Side-chain substitutions in a minibinder against PocR

A tryptophan in a loop offered the broadest side chain at the site studied here on PocR, the Pdu/cob regulatory protein of Enterobacteriaceae. The effects described below were computed rather than measured, with predicted structures, not experiments, deciding every outcome.

Target sequence: MTVKMKKALRYIDAHLSDDLRLEDVASHVYLSPYYFSKLFKKYQGIGFNAWVNRQRMVSARELLCHSGWSIASIARNLGFSQTSYFCKVFRQTYQITPQAYRQQINESSRPPSI

Starting binder sequence: SLEEPARIFDRLEPILLNAARRRGTPRALEAGERASRAIAEFRRTGEPEEAIRASRRLKDILAQ

Predicted structure:
């Protein structure tokens, strides 16, 4: 993976709570948006928007397990302007609602990882 | 559950610190700064316990 792609992935992970746009990441690594989009899909295997949503969903599970944050608060802090859309993406990703996932983890009495 | 603490902190630290800034209270900002310092120390020493404690405290404050 190129130095520019590694830099882009680190930038994405540092800005998941923002209105993160492909053109901002492309600019950060000194590439045009068009070329960056093609390069990203080539190296990551999926498109930019799909990747960002995947990273947000991984972080959502961590926050559901290890915080008392409301679902709305989690959605907002992962860059979703609407809680309902966050819940839709989460359910599509994991086949379970965020609320049910939290309940499942609480019932397992699993200790927090951090 | 078996994920390395360093990888978890890489994902969560920016989220927690941004949330602390949004809250903006002296308590949230102080807890954010303490978590940031503890995570930096973990990255230098490999000792995760203080970073875990400070991150949990920050999360608890932000949940209120």
């Amino acid at each position: 993976m190129t130095v520019k792609m590694k830099k882009a992935l680190r930038y994405i992970d540092a800005h998941l709570s923002d209105d993160l746009r492909l053109e901002d990441v492309a600019s950060h690594v000194y590439l045009s948006p068009y070329y960056f989009s093609k390069l990203f899909k080539k190296y990551q295997g999926i498109g930019f928007n799909a990747w960002v949503n995947r990273q947000r969903m991984v972080s959502a599970r961590e926050l559901l397990c290890h915080s008392g944050w409301s679902i709305a608060s989690i959605a907002r802090n992962l860059g979703f302007s609407q809680t309902s859309y966050f819940c839709k993406v989460f359910r599509q990703t994991y086949q379970i609602t965020p609320q049910a996932y939290r309940q499942q983890i609480n019932e397992s009495s699993r200790p927090p990882s951090i | 559950s078996l994920e390395e603490p360093a990888r978890i902190f890489d994902r969560l630290e920016p989220i927690l610190l941004n949330a602390a800034r949004r809250r903006g209270t002296p308590r949230a900002l102080e807890a954010g700064e303490r978590a940031s310092r503890a995570i930096a120390e973990f990255r230098r020493t490999g000792e995760p316990e203080e970073a875990i404690r400070a991150s949990r405290r920050l999360k608890d404050i932000l949940a209120q």

The 64-residue binder met the target with its first and third helices. From helix 1, Leu12 lay against target Glu62 and Leu63, Pro14 against Ala14, and Ile15 against Leu78. Binder Leu16, Ala19 and Leu62 gathered around the tryptophan, Trp69, while binder Ile8, Phe9 and Ile52 touched Ile114 at the end of the target chain. Each mutant was made from the best design so far, called the baseline, and compared with it.

With P14D, in helix 1, predicted binding was much weaker. The proline ring had rested on target Ala14, whereas the aspartate mutant could not be placed reliably on the target. A carboxylate is costly to strip of water and gains little from a methyl group, which may explain the loss. The starting design remained the baseline.

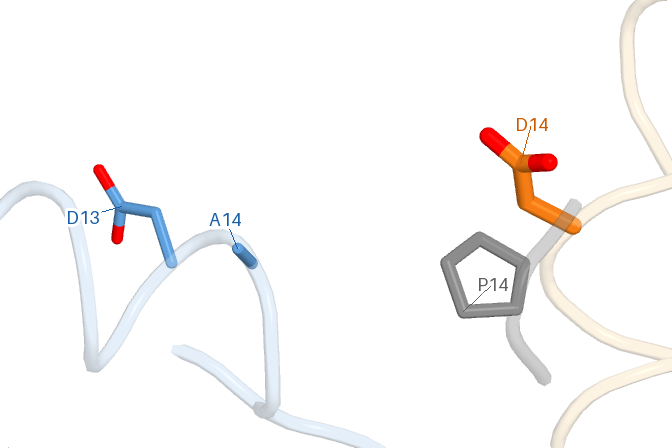
P14D is shown near target Asp13 and Ala14, with the old side chain gray, the new one orange and target residues blue. Dashes in these pictures mark polar contacts in a single prediction; the text goes by what most predictions agree on, which may be fewer bonds.

K59T, in helix 3, was predicted to improve binding greatly. Lys59 had hydrogen-bonded to the target backbone at His66 and Ile114, and threonine kept only the bond from its own backbone to target Trp69. Elsewhere, binder Arg11 gained a hydrogen bond to target Gln55 and packing against Ser59, while binder Arg22 bonded to target Asn77 and no longer sat near the like charge of Arg76. Removing the lysine may have let helix 1 settle more favorably. This mutant became the baseline.

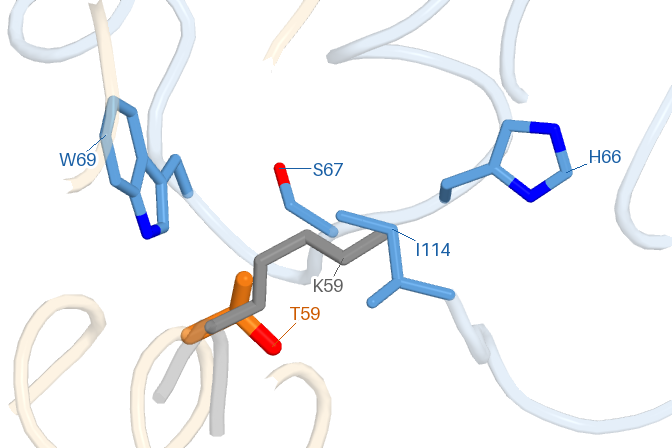
K59T is shown with target His66, Ser67, Trp69 and Ile114.

Pairing I52F with T59L, both in helix 3, reduced predicted binding. Phe52 touched target Ile114 as isoleucine had, and Leu59 kept the backbone bond while adding packing against target Ser67 and Trp69. These contacts did not explain the decline, and neither substitution was tested alone. Both were dropped, a reminder that added contact need not mean a better fit.

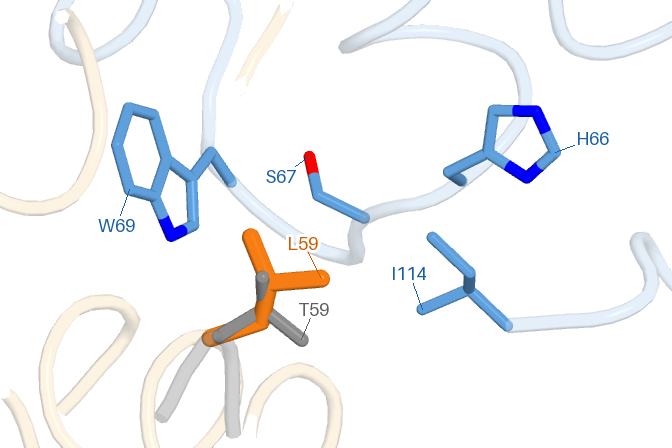
T59L is shown beside target His66, Ser67, Trp69 and Ile114.

P5L left predicted binding essentially unchanged. Neither proline nor leucine held a steady contact with the target from this spot early in helix 1. Binder Arg11 picked up hydrogen bonds to target Ser59 and the Gln55 backbone, and binder Arg56 leaned on target Ile114, but these adjustments brought no clear benefit. Proline stayed.

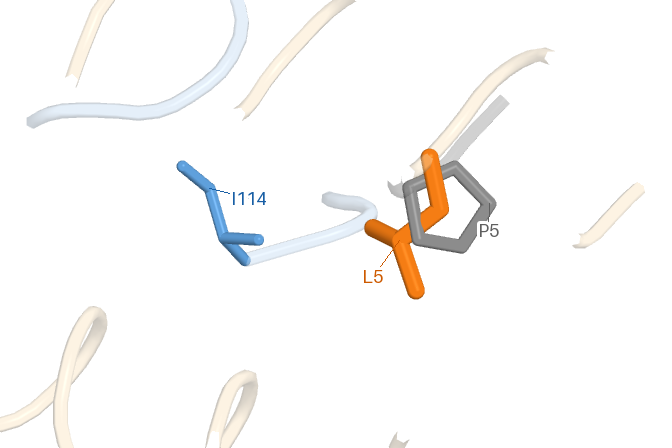
P5L is shown with target Ile114.

Predicted binding was stronger when N18S in helix 1 came together with T59M in helix 3. Asn18 had simply lain against target Ser17, and the shorter serine formed a hydrogen bond with it. Met59 kept the backbone bond to target Trp69 and added packing against His66 and Ser67, plausibly because a flexible, uncharged chain can follow the contour of a loop. Either substitution could have supplied the gain, and both entered the baseline.

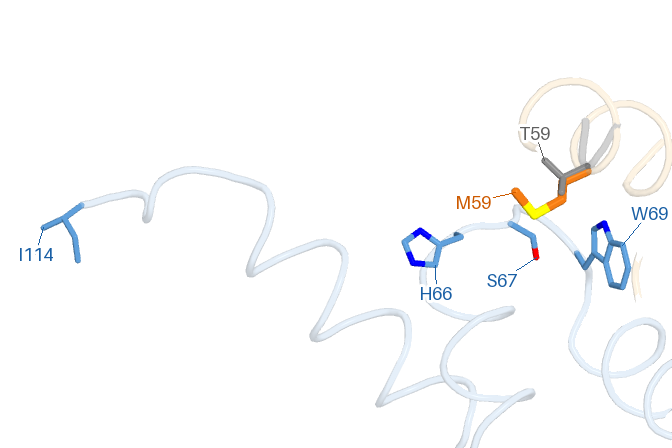
T59M is shown among target His66, Ser67, Trp69 and Ile114.

The mutant combining M59T and A63I had far weaker predicted binding. Threonine touched target Ser67 but lacked methionine's contact with His66 and the backbone bond to Trp69. Near the end of helix 3, Ala63 had packed against target Trp69, whereas the bulkier isoleucine met Gly68, and binder Ile15 now reached the tryptophan. Threonine had been acceptable at position 59 earlier, so crowding by Ile63 was a reasonable suspicion, though the loss of methionine may also have mattered. Neither was kept.

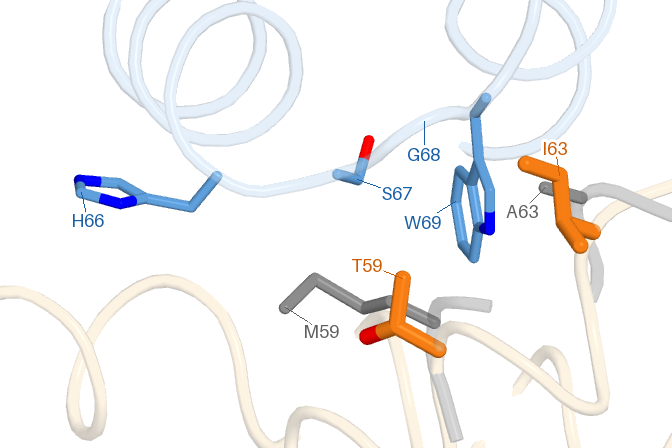
M59T and A63I are shown along target His66, Ser67, Gly68 and Trp69.

S55V, in helix 3, improved predicted binding. Ser55 had made no lasting contact with the target, and valine only grazed target Ile114, but neighboring binder Arg56 now packed against that residue too. A small hydrophobic side chain probably suited the surroundings of the terminal isoleucine better than a hydroxyl did, or helped position the helix. Val55 was carried forward into the baseline.

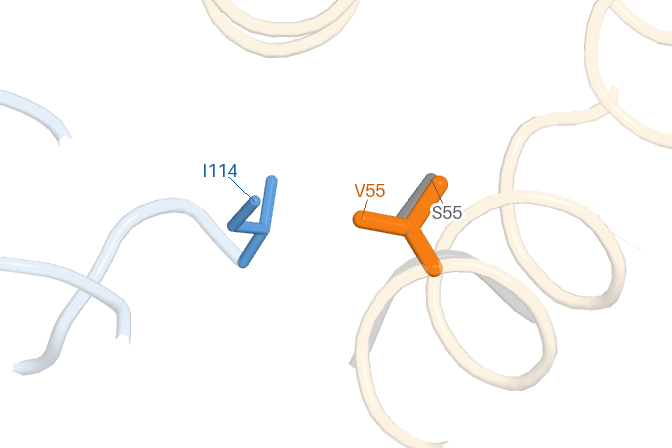
S55V is shown next to target Ile114.

Together, P14F and A19Q in helix 1 were predicted to impair binding severely. Phe14 still met target Ala14, and Gln19 pressed on target Asn77, where alanine had only brushed Asn77 and Trp69. Binder Arg11 and Leu12 gained some packing, but the hydrogen bonds from binder Arg11 to target Gln55 and from binder Arg22 to target Asn77 disappeared. One or both larger side chains may have nudged the helix away from these polar partners. The baseline stood.

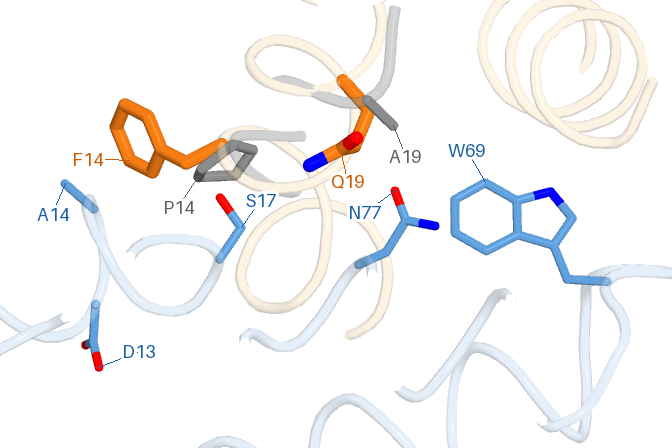
P14F and A19Q are shown with target Ala14, Ser17, Trp69 and Asn77.

For L62W, in helix 3, predicted binding was weaker. The new indole lay against target Trp69 as leucine had, but binder Ala63 lost its own contact with that residue. Aromatic rings can pack well together when there is room, and here the larger side chain may have disturbed an already close fit. Leucine was retained.

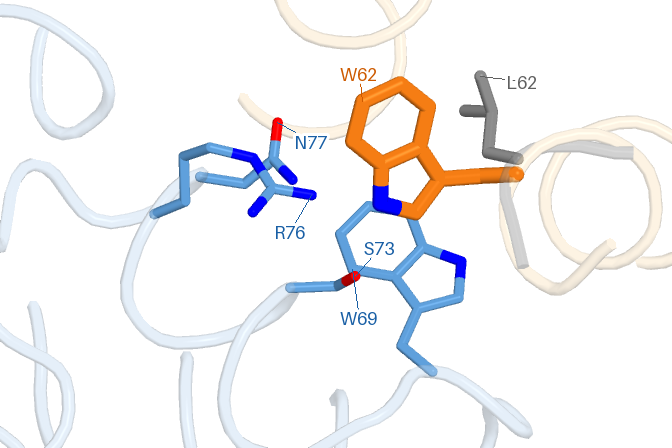
L62W is shown near target Trp69, Ser73, Arg76 and Asn77.

R11L made no appreciable difference to predicted binding. From helix 1, Arg11 had hydrogen-bonded to target Gln55 and lain across Val58 and Ser59. Leucine kept only the Val58 contact, and binder Glu4 came near the like charge of target Glu62. Nonpolar contact with Val58, which arginine can make through its hydrocarbon stem, may have been much of what this position contributed. The baseline kept arginine.

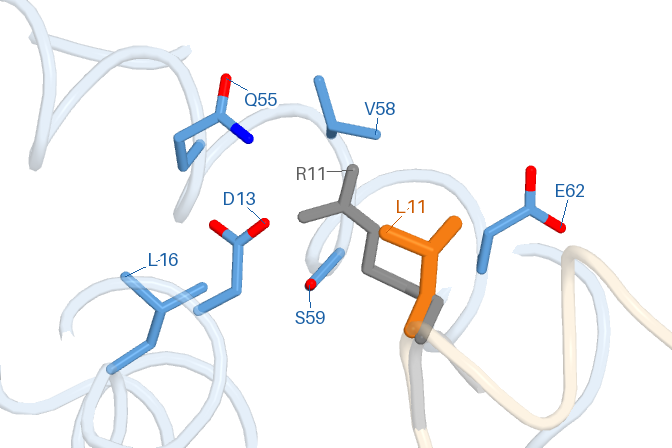
R11L is shown facing target Gln55, Val58, Ser59 and Glu62.

After the charge reversal E4R, near the start of helix 1, predicted binding was about the same. Glu4 had both packed against and hydrogen-bonded to target Ser113, while arginine bonded to that residue's backbone. Binder Arg56 lost its hydrogen bond to the backbone of target Ile114. The sign of the charge at position 4 seemed to matter little, and the substitution was not adopted.

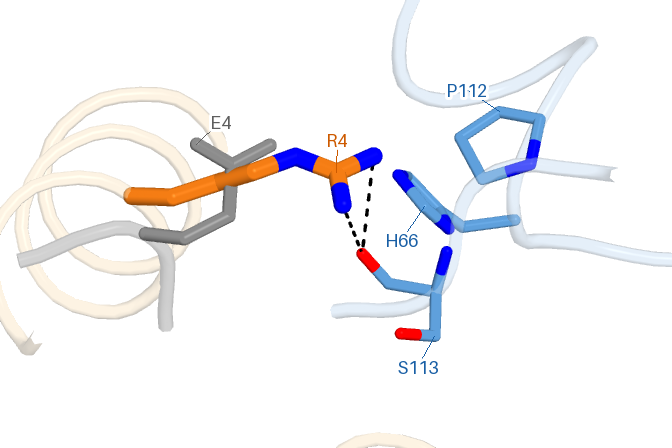
E4R is shown with target His66, Pro112 and Ser113.

E4S also left predicted binding roughly unchanged. The short serine had no steady hold on target Ser113, and binder Ala63 came off target Trp69, while binder Ser1 gained a hydrogen bond to target Glu62. The Ser113 contact thus appeared dispensable, or at least replaceable. Glu4 remained.

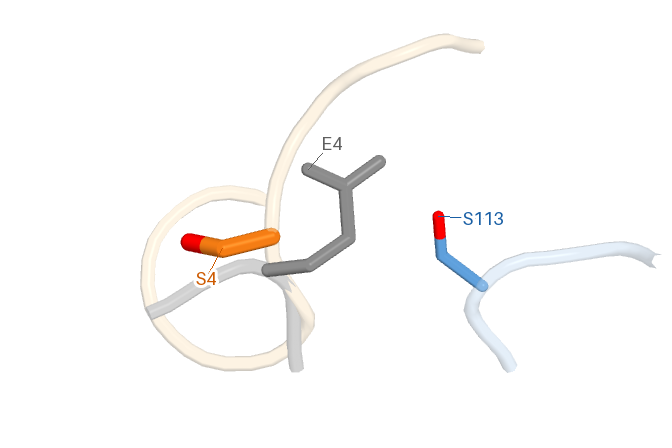
E4S is shown beside target Ser113.

With R11I and L16W, both in helix 1, predicted binding was sharply reduced. Ile11 lay against target Ser59 and Glu62, without arginine's contacts to Gln55 and Val58. Trp16 kept leucine's contact with target Trp69 and extended to Ile114. Binder Leu12 and Ile15 added packing, but binder Ala63 lost touch with Trp69. Since leucine had been tolerated at position 11, excess bulk at position 16 was a plausible cause, although isoleucine branches closer to the backbone and could have carried its own cost. The pair was discarded.

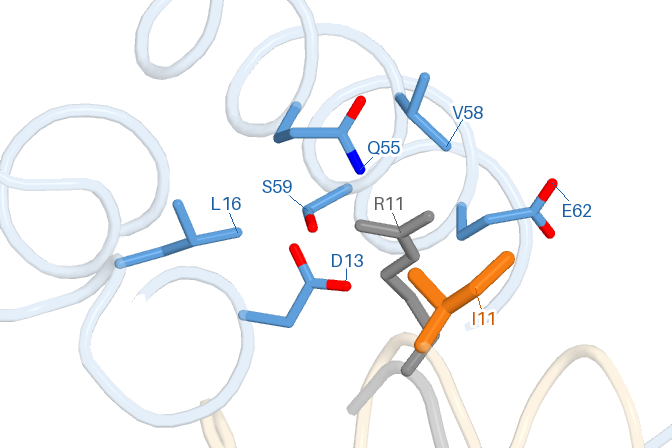
R11I is shown near target Gln55, Val58, Ser59 and Glu62.

The helix 1 pair P14Y and A19Y made predicted binding much weaker. Pro14 had sat on target Ala14, and Ala19 had lightly touched target Trp69 and Asn77. With tyrosines in their place, no dependable arrangement of the complex emerged, so there were no new contacts to interpret. As with P14F and A19Q, the result suggested limited room along this face without showing which position was responsible. The baseline was unaltered.

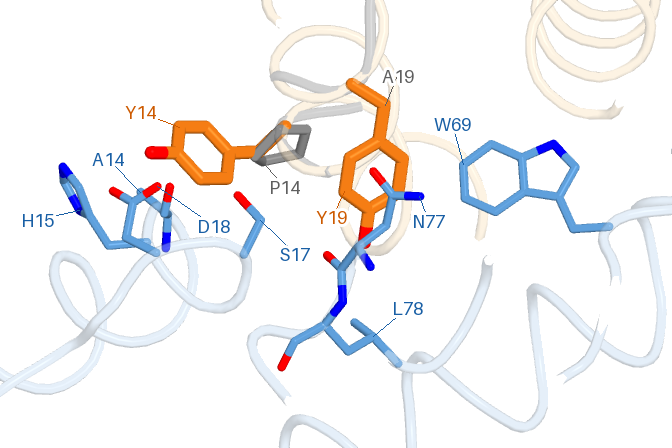
P14Y and A19Y, laid onto the baseline's pose, are shown with target Ala14, Ser17, Trp69 and Asn77.

E4V was predicted to impair binding. Valine gave up the contacts with target Ser113, but serine had done so without penalty. This time binder Ile8 and Arg56 also stopped packing against target Ile114, and Arg56 lost its bond to that residue's backbone. Valine is a fairly poor helix former and may have altered the start of helix 1 enough to loosen the hold on the target's tail. It was not kept.

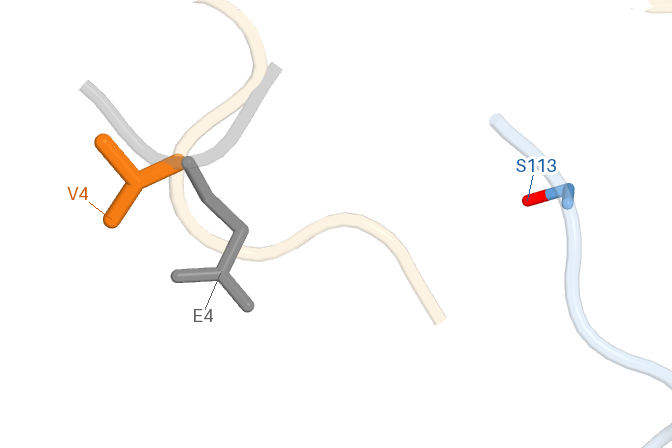
E4V is shown with target Ser113.

Predicted binding fell steeply with I15R, in the middle of helix 1. Isoleucine had packed against target Leu78. Arginine instead formed a salt bridge with target Asp13, hydrogen bonds involving Asp13, Ser17 and Ser59, and packing against Leu16 and Ser59. The whole binder shifted, and its Arg11 lost target Gln55 and Val58. The new polar contacts apparently could not repay the lost hydrophobic fit and the cost of bringing a charge into the interface. Isoleucine stayed.

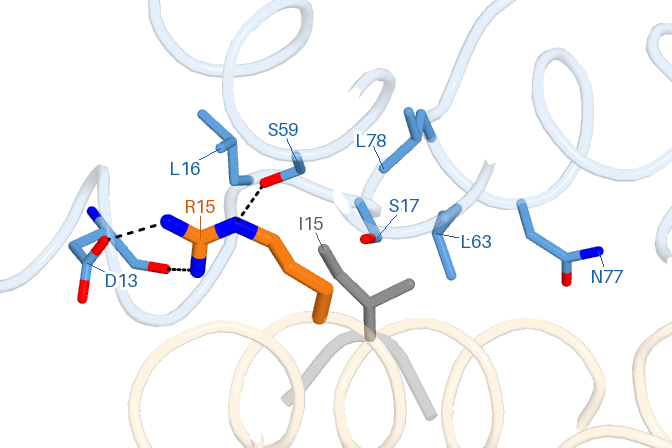
I15R is shown among target Asp13, Leu16, Ser17, Ser59 and Leu78.

I15G greatly reduced predicted binding as well. Glycine made a backbone hydrogen bond to target Ser17 but had no side chain to offer Leu78. Binder Pro14 left target Ala14, and binder Arg11 gave up its bond to target Gln55 while forming a salt bridge with Glu62. Glycine may also have destabilized the helix, but together with I15R the result pointed to a need for hydrophobic packing here. The baseline kept Ile15.

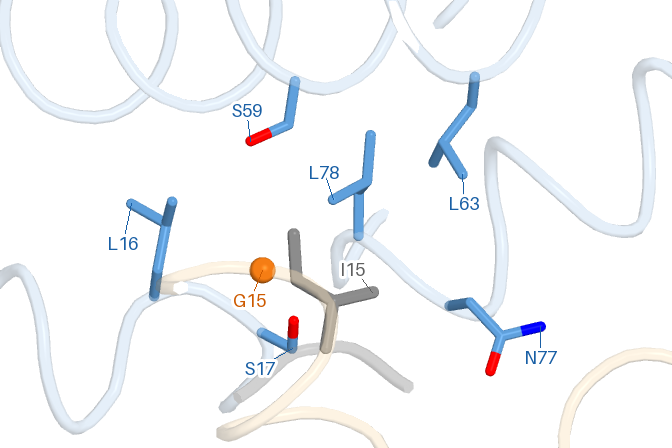
I15G is shown with target Ser17, Ser59, Leu63 and Leu78.

The best design overall was the baseline established by S55V. It differed from the start by N18S, S55V and K59M, its modelled interface was confident, and its predicted binding was far stronger than that of the starting design.

Final binder sequence: SLEEPARIFDRLEPILLSAARRRGTPRALEAGERASRAIAEFRRTGEPEEAIRAVRRLMDILAQ

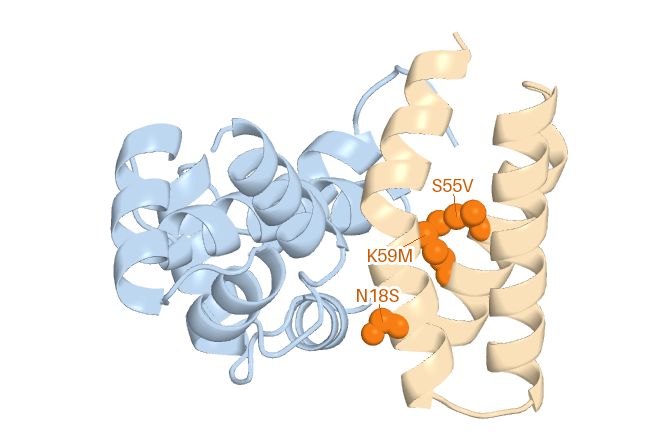
The final complex is shown with the target pale blue, the binder pale orange and the side chains that differ from the start as orange spheres.

Taken together, the predictions favored a hydrophobic face built mostly from moderately sized side chains. Binder Ile15 on target Leu78 had the clearest support. Binder Leu16, Leu62 and Ala63 surrounded target Trp69, while binder Ile8, Phe9, Ile52 and Arg56 held target Ile114, with a small hydrophobic valine preferred over serine nearby at position 55. Binder Leu12 also lay in the interface but was never varied.

Around that face, the predictions favored an uncharged residue over lysine at binder position 59, with methionine doing best in the company of Ser18, and a compact proline at position 14. The best design also had hydrogen bonds from binder Ser18 to target Ser17 and from binder Arg22 to target Asn77. Binder position 11 accepted arginine or leucine, and position 4 accepted each polar residue tried. The binder changes to avoid, by these predictions, were a charge or a missing side chain at 15, aspartate at 14, valine at 4, joint enlargement of 14 and 19, and extra bulk at the positions surrounding target Trp69.